Student: Which residue stands out at this site?

Tutor: A tryptophan on a helix of the target, a DUF4440 domain-containing protein from Algoriphagus. Its broad ring lies near other aromatic side chains on neighbouring strands. Every structure and binding effect we discuss is inferred by computation, not measured.

Student: The target sequence is: MKSFITNTQLPLFLGLLLLGFSCQTPKQEISTNLQETVSADSLIQVWNKAWNSKDSTAISDFFNEQSVVIFSTNYIMTGKDSIMFKWVKNNLPNVSNLQTFKISSGNGQNLAYYSGTYSLDIVKNDSLLGTDKGIFTTVWKLQNDQNWKIENMIFGEYQEEE

The starting design, a 70-residue minibinder, is: MGGPGALNRLFIMYLLRQEIDRLRASGADPERLARLEALYEEHQEIIVRNYPELKTPAEVDRAVAELFGD

Modelled complex:
Amino acid sequence: MKSFITNTQLPLFLGLLLLGFSCQTPKQEISTNLQETVSADSLIQVWNKAWNSKDSTAISDFFNEQSVVIFSTNYIMTGKDSIMFKWVKNNLPNVSNLQTFKISSGNGQNLAYYSGTYSLDIVKNDSLLGTDKGIFTTVWKLQNDQNWKIENMIFGEYQEEE
Amino acid sequence: MGGPGALNRLFIMYLLRQEIDRLRASGADPERLARLEALYEEHQEIIVRNYPELKTPAEVDRAVAELFGD
């Protein structure tokens, strides 16, 4: 995955010299890369790695009090403590080989989104019980400390066509 | 073929089972109990229909207990 774009700052050297200004207004573009932006794609790869390495601390660092996880089956968890105690604690031991496949993603300056499908192995005591797949979307929000956290994560229904 | 992740559905079934068992033991709130039982059965049917490793209700119940029970 490649997450970074070319220099995002408006090159003002043209405005300083004003060369060529007589023919048209200098085009000033503010790049979407105003700072080293962590892409939605890379956030999901870190998420996958944390689950696959059973790193509950890394997973916890993606949540705060505003985070919401929604299962389409009418179950909603709000806040880091609820998400970690109910969902992650109970499910982290049972997930292996988590992979995600992008449908759509994008970054603004302080919000990002990633929607996709996932696959994983359901395991218990090193025994494979089956494979699982589904669809999800995430919205991420940049915090004041420059870390990205999950604003919401929603799991939905999807059937693949053969 | 697939639906919302089977693991998430099995986990929801575990949470439903805990609340169903609590309501049955107390005898409280029979309308809610009936609704939760219907939801549990709906999720169970979806697993049986769509998840190739779990073909019967009994297998689904066992998977829920093995994954999330002690």
């Amino acid at each position: 995955m490649k997450s970074f774009i070319t220099n995002t700052q408006l090159p003002l050297f043209l405005g300083l010299l004003l060369l060529g200004f007589s023919c048209q207004t200098p085009k000033q573009e503010i790049s979407t890369n105003l700072q080293e932006t962590v892409s939605a794609d890379s956030l999901i790869q870190v998420w996958n790695k944390a689950w696959n390495s059973k790193d509950s601390t890394a997973i916890s660092d993606f949540f705060n009090e505003q985070s919401v996880v929604i299962f389409s089956t009418n179950y909603i968890m709000t806040g880091k403590d609820s998400i970690m105690f109910k969902w992650v604690k109970n499910n982290l031991p049972n997930v292996s080989n988590l992979q995600t496949f992008k449908i759509s993603s994008g970054n603004g300056q302080n919000l990002a989104y990633y929607s996709g499908t996932y696959s994983l192995d359901i395991v218990k005591n090193d025994s494979l019980l089956g494979t699982d797949k589904g669809i999800f979307t995430t919205v991420w929000k940049l915090q004041n400390d420059q870390n990205w956290k999950i604003e919401n994560m929603i799991f939905g229904e999807y059937q693949e066509e053969e | 073929m697939g639906g919302p992740g089977a693991l998430n559905r099995l986990f929801i079934m575990y949470l439903l089972r805990q609340e169903i068992d609590r309501l049955r033991a107390s005898g409280a709130d029979p309308e809610r109990l009936a609704r939760l039982e219907a939801l549990y059965e709906e999720h169970q049917e979806i697993i049986v229909r769509n998840y190739p490793e779990l073909k019967t209700p009994a297998e689904v119940d066992r998977a829920v207990a093995e994954l999330f029970g002690d």

How do they meet?

Tutor: The binder's first helix lies against that tryptophan, W87, and the target's F71, Y75 and I122. Its other helices and loops touch the surrounding surface. Each step changes the template, meaning the best binder so far, and is compared with it.

Student: What happens with L7F+F11Y?

Tutor: Predicted affinity falls sharply. In the template's first helix, L7 rests against the target's I122 and D132, while F11 nestles among its F71, K86, W87, N90 and N91. A bulkier ring and an added hydroxyl may crowd these spots, but the variant cannot be placed reliably, so its contacts are unknown.

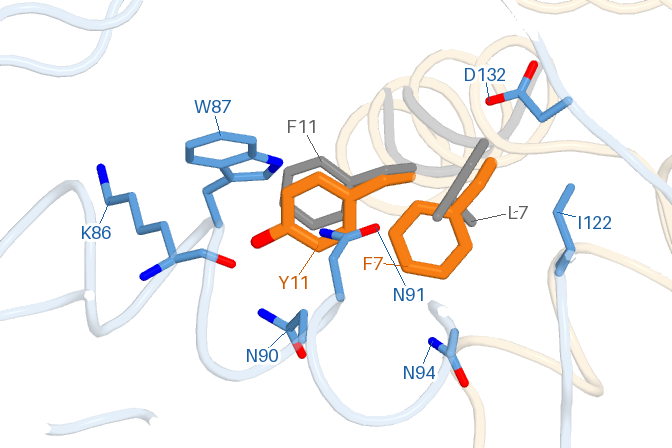
L7F+F11Y overlaid on the earlier pose near the target's W87 and I122, with old side chains gray, new ones orange and target residues blue. Each close-up shows one of several predicted models, with close polar atoms joined by dashes; the text follows the consensus of the predictions, so the two can differ.

Student: And L15M+F68V?

Tutor: The binder is much less likely to bind, by the model. L15, on the first helix, normally touches the target's Y75, and F68, on the third, covers its N90. Methionine is more flexible and valine much shorter, so either could loosen the fit, though the new pose is uncertain.

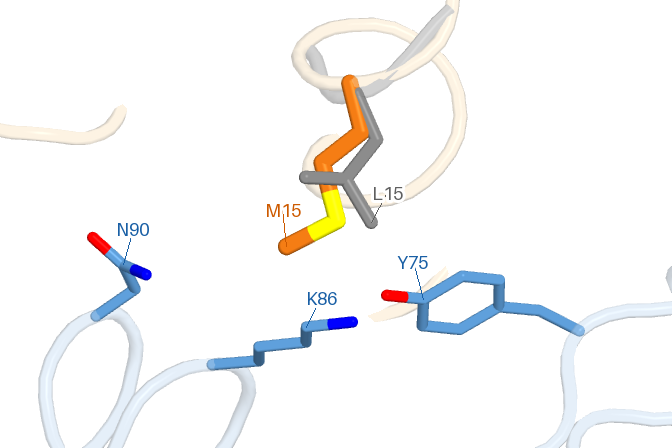
L15M overlaid on the earlier pose, beside the target's Y75, K86 and N90.

Student: What about R9N+F11Y?

Tutor: The modelled interaction gets weaker, with no dependable pose. The binder's R9, on the first helix, forms a salt bridge with the target's E157, which neutral asparagine cannot reproduce. Tyrosine also replaces F11 again, so the cost could come from either.

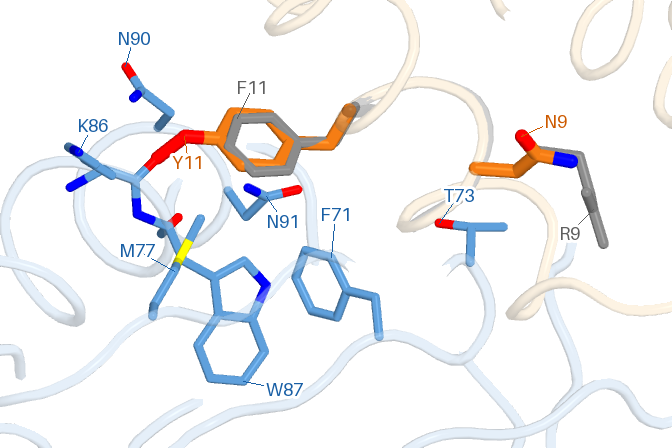
R9N+F11Y with the target's F71, T73 and W87.

Student: How does L7Y+L67I do?

Tutor: The modelled interface deteriorates badly. The binder's L67, on the third helix, touches the target's N94, I122 and L129, and its backbone hydrogen-bonds to N94. Both leucines thus flank I122, where a large ring or a differently branched chain may fit poorly. No trustworthy pose emerges to check that.

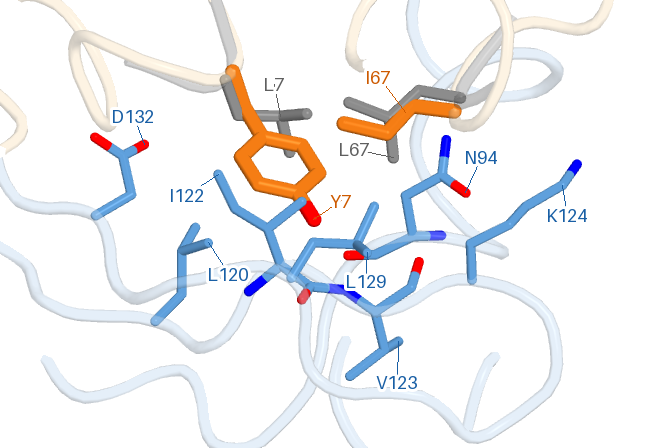
L7Y+L67I overlaid on the earlier pose, around the target's N94, I122 and L129.

Student: What does R9S+F11H give?

Tutor: A steep drop in predicted affinity. Serine lacks the charge and reach for the target's E157, and histidine offers its W87 a smaller, more polar ring than phenylalanine. Both are plausible costs, but the binder's placement is unresolved.

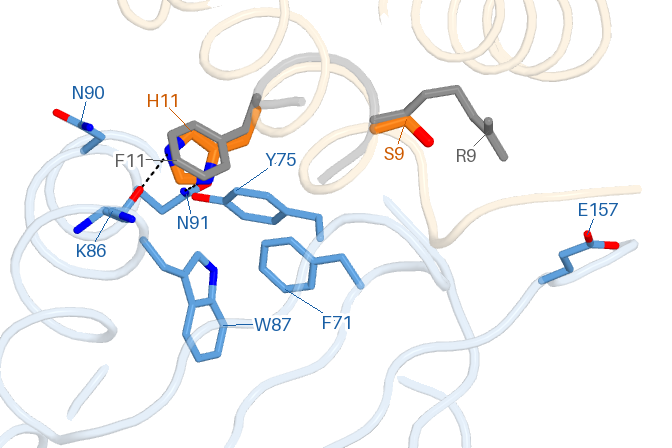
R9S+F11H near the target's F71, W87 and E157.

Student: And L7V+F68M?

Tutor: By the model, binding becomes far less likely, and the pose is again unclear. Valine may fall short of the target's I122, while methionine removes the flat ring over its N90. With larger and smaller replacements both faring poorly, leucine's shape may suit binder position 7, although it never changes alone.

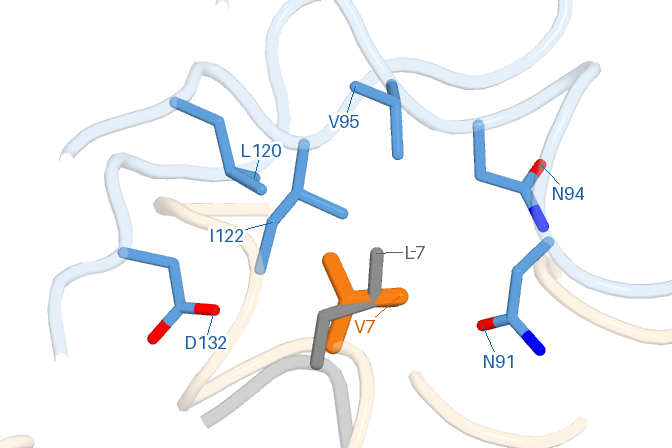
L7V overlaid on the earlier pose, near the target's L120, I122 and D132.

Student: What comes of N8I+R9Y?

Tutor: Predicted affinity falls. On the first helix, I8 keeps asparagine's contact with the target's F71 and adds F155, while the binder's L16 reaches the target's Y75. But Y9 finds no lasting partner, and the binder's L67 loses its backbone bond to N94. The extra nonpolar contact apparently doesn't make up for that bond and the salt bridge.

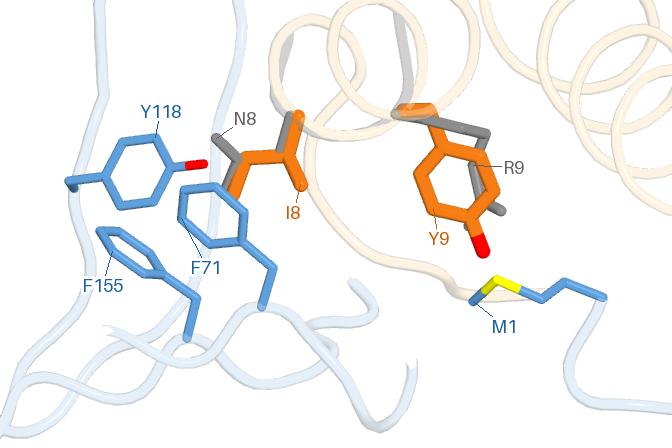
N8I+R9Y near the target's F71, Y118 and F155, with the old binder overlaid on the new pose.

Student: What about L7F+E53D?

Tutor: The modelled interaction gets much weaker. E53, in a binder loop, lies against the target's G130, and aspartate keeps its charge but shortens its reach. Phenylalanine may again crowd the target's I122, though without a credible pose that remains a guess.

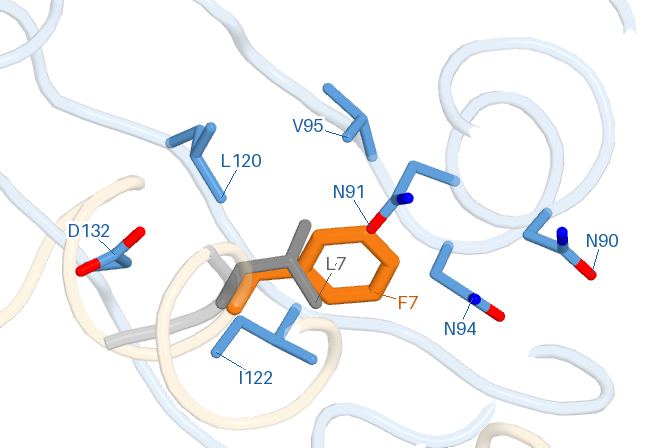
L7F overlaid on the earlier pose, among the target's N91, I122 and D132.

Student: And L7K+Y51Q?

Tutor: There is a large loss of predicted affinity, and no settled placement. Lysine brings a charge to the nonpolar spot by the target's I122, even if D132 is nearby. Glutamine removes the binder loop's Y51 ring, which touches the target's G130 and hydrogen-bonds to its T131 backbone. Either could hurt.

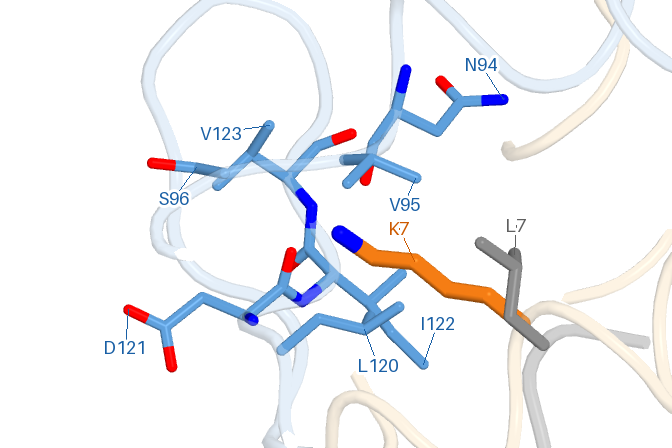
L7K overlaid on the earlier pose, near the target's V95, L120 and I122.

Student: How does G5D+L67Q fare?

Tutor: The modelled interface deteriorates greatly. G5, in the binder's opening loop, only grazes the target's Y118 and D132 through G134. Aspartate might be repelled by D132, and glutamine is a polar substitute for a leucine against the target's I122 and L129. The pose is too doubtful to decide between them.

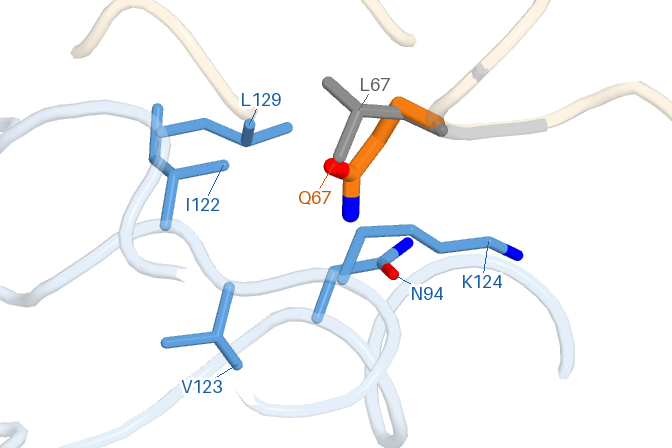
L67Q overlaid on the earlier pose, beside the target's N94, I122 and L129.

Student: What happens with G2S+A6V?

Tutor: The binder is more likely to bind, by the model, and this becomes the template. G2 only brushed the target's Q159, whereas S2 hydrogen-bonds to its T131 backbone. V6, on the first helix, keeps alanine's backbone bond to the target's D132 and now rests against it too. The binder's M1 and G3 also pair backbones with the target's L129 and T131. This seems to outweigh the contacts lost by the binder's P4, Y51 and E53, though neither change can claim the credit alone.

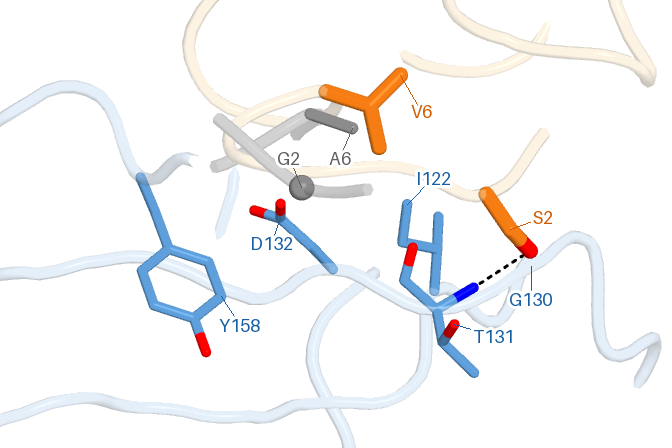
G2S+A6V with the target's I122, T131 and D132.

Student: And S2G+F11L?

Tutor: The modelled interaction gets weaker. Glycine gives up the serine's hydrogen bond. L11 still touches the target's F71, W87 and N90, but no longer K86 or N91. The binder's L7 and Y14 pick up contacts with N91 and N90, yet leucine probably fills this hollow less fully than a flat ring.

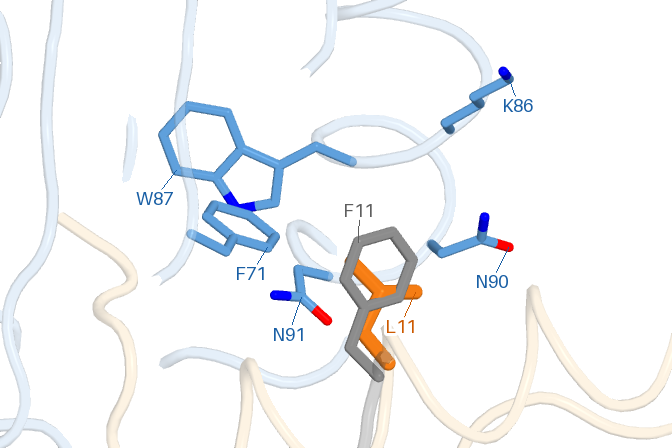
F11L among the target's F71, K86, W87, N90 and N91.

Student: What does P4G+E66Q do?

Tutor: Predicted affinity stays about level, so the template stands. In the opening loop, G4 trades proline's contact with the target's Y158 for a backbone bond to it, possible because glycine has the amide hydrogen that proline lacks. On the third helix, Q66 forms a backbone bond to the target's K124, which E66 only skimmed. The binder's M1 and S2 let go of the target's L129 and T131, so gains and losses may cancel.

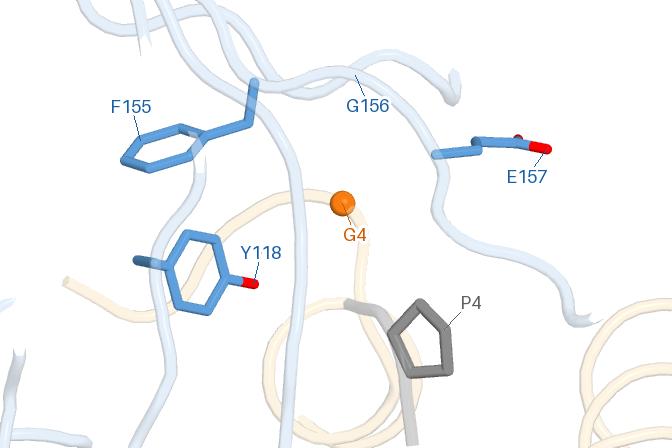
P4G near the target's F155, G156 and E157, with the old binder overlaid on the new pose.

Student: What about G5N+I12H?

Tutor: Predicted affinity rises, and both changes carry forward. N5 keeps glycine's backbone bonds to the target's D132 and K133, adding hydrogen bonds to S72 and the backbones of G156 and Y158. On the first helix, H12 trades isoleucine's contact with the target's F71 for T73 and Y75, hydrogen-bonding to T73. The binder's R9 also reaches T73, and its E66 gains a backbone bond to K124 as L67 loses one to N94. Both new side chains seem suited to polar neighbours, but their contributions can't be separated.

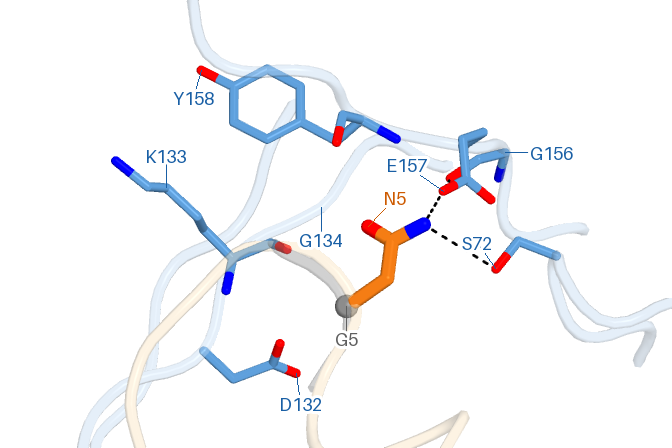
G5N beside the target's S72, K133, G156 and Y158.

Student: And Y51F on its own?

Tutor: The modelled interface improves, giving a new template. By this point the binder's Y51 has no stable target contact, whereas F51 settles against the target's L129 and G130. Removing the hydroxyl probably makes the ring easier to bury beside leucine. The binder's V6 and E53 also gain contacts with the target's I122 and L129, and its N8 hydrogen-bonds to W87. Here a single change earns the credit.

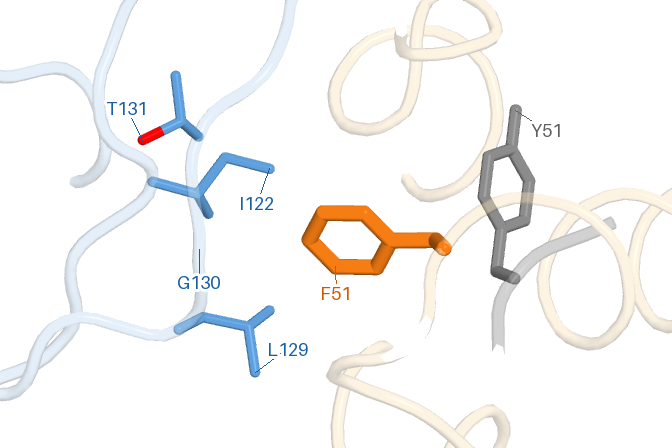
Y51F near the target's I122, L129, G130 and T131.

Student: How does H12V+L15I compare?

Tutor: The modelled interaction is essentially unchanged, and the template stays. V12 gives up the target's T73 but touches F71 and Y75, while I15 preserves leucine's contact with Y75. The binder's N5 gains a backbone bond to D132, its N8 loses the bond to W87, and its F11 slips off F71. Histidine's hydrogen bond therefore looks replaceable, at least in this pairing.

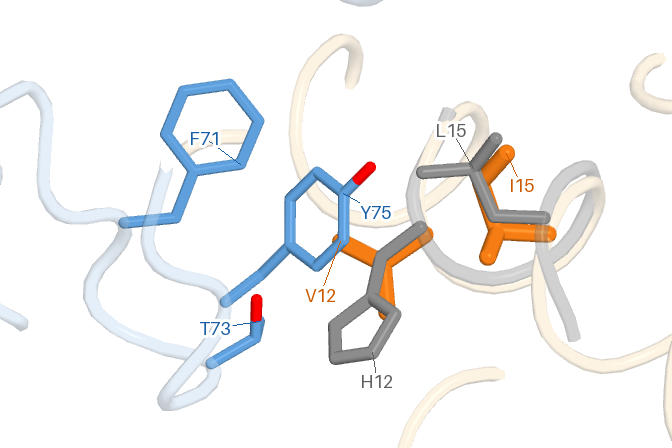
H12V+L15I with the target's F71, T73 and Y75.

Student: What about F11V+E53L?

Tutor: Predicted affinity plunges. V11 retains the target's F71 and N90 but loses K86, W87 and N91. L53 keeps the target's L129 without G130, and the binder's L54 leaves L129. New contacts from the binder's N8, Y14 and L15 don't compensate. Valine is probably too small for the hollow, though the loop change may contribute.

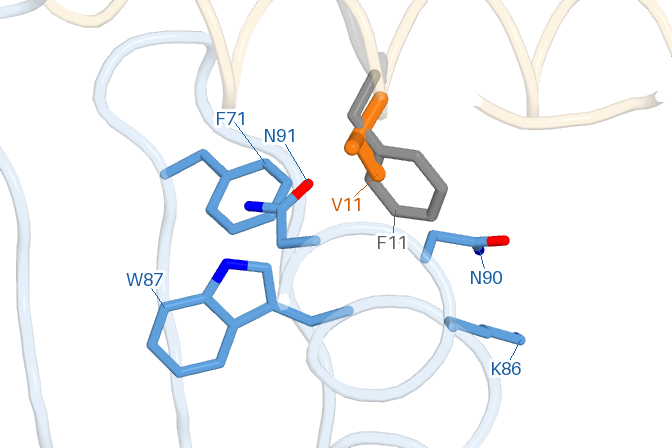
F11V among the target's F71, K86, W87, N90 and N91.

Student: And M1Y+H12N?

Tutor: The model makes this binder far less likely to bind. At the chain's tip, M1 has a backbone bond to the target's E160, while Y1 merely brushes E160 and E162. N12 still hydrogen-bonds to the target's T73 but no longer packs against it or Y75. The binder's N5 and N8 also lose their bonds to the target's S72 and W87. Since valine is tolerated, covering Y75 may matter more than bonding to T73, though M1Y clouds the comparison.

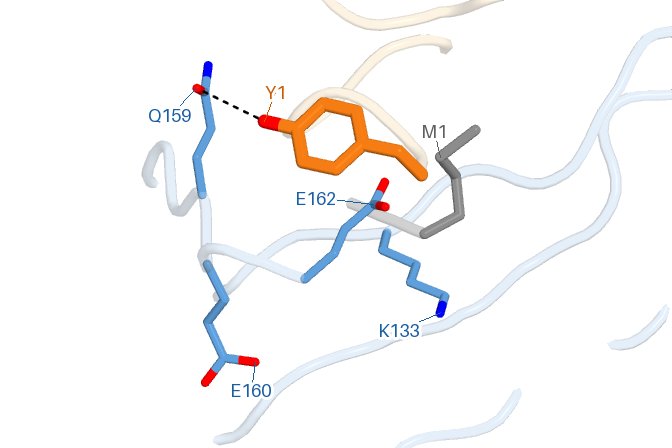
M1Y near the target's K133, Q159, E160 and E162.

Student: Which design is best overall?

Tutor: The one carrying G2S+G5N+A6V+I12H+Y51F. Its predicted affinity is far above the start's, and its modelled interface is confident.

Its sequence is: MSGPNVLNRLFHMYLLRQEIDRLRASGADPERLARLEALYEEHQEIIVRNFPELKTPAEVDRAVAELFGD

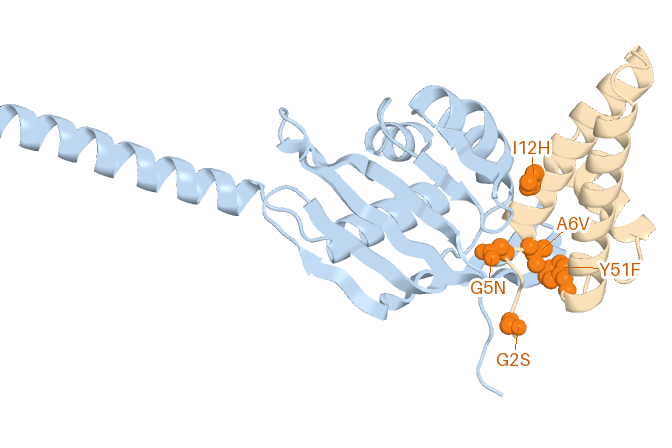
The final complex, with the target pale blue, the binder pale orange and side chains that differ from the start as orange spheres.

Student: So what does this target want from a binder?

Tutor: The predictions favor a first helix with F11 beside the target's W87, L7 against its I122 and R9 paired with its E157. Binder positions 12 and 15 should cover the target's Y75, with histidine and leucine or with valine and isoleucine. They also favor N5 and N8 for hydrogen bonds, S2 together with V6, a nonpolar ring at 51 against the target's L129, and keeping L67 and F68 against its N94 and N90.

They disfavor resizing or charging binder position 7, shrinking 11 or making it polar, and removing the charge at 9. Those warnings come from paired changes, so each is an inference. Y51F is the only gain traced to a single change.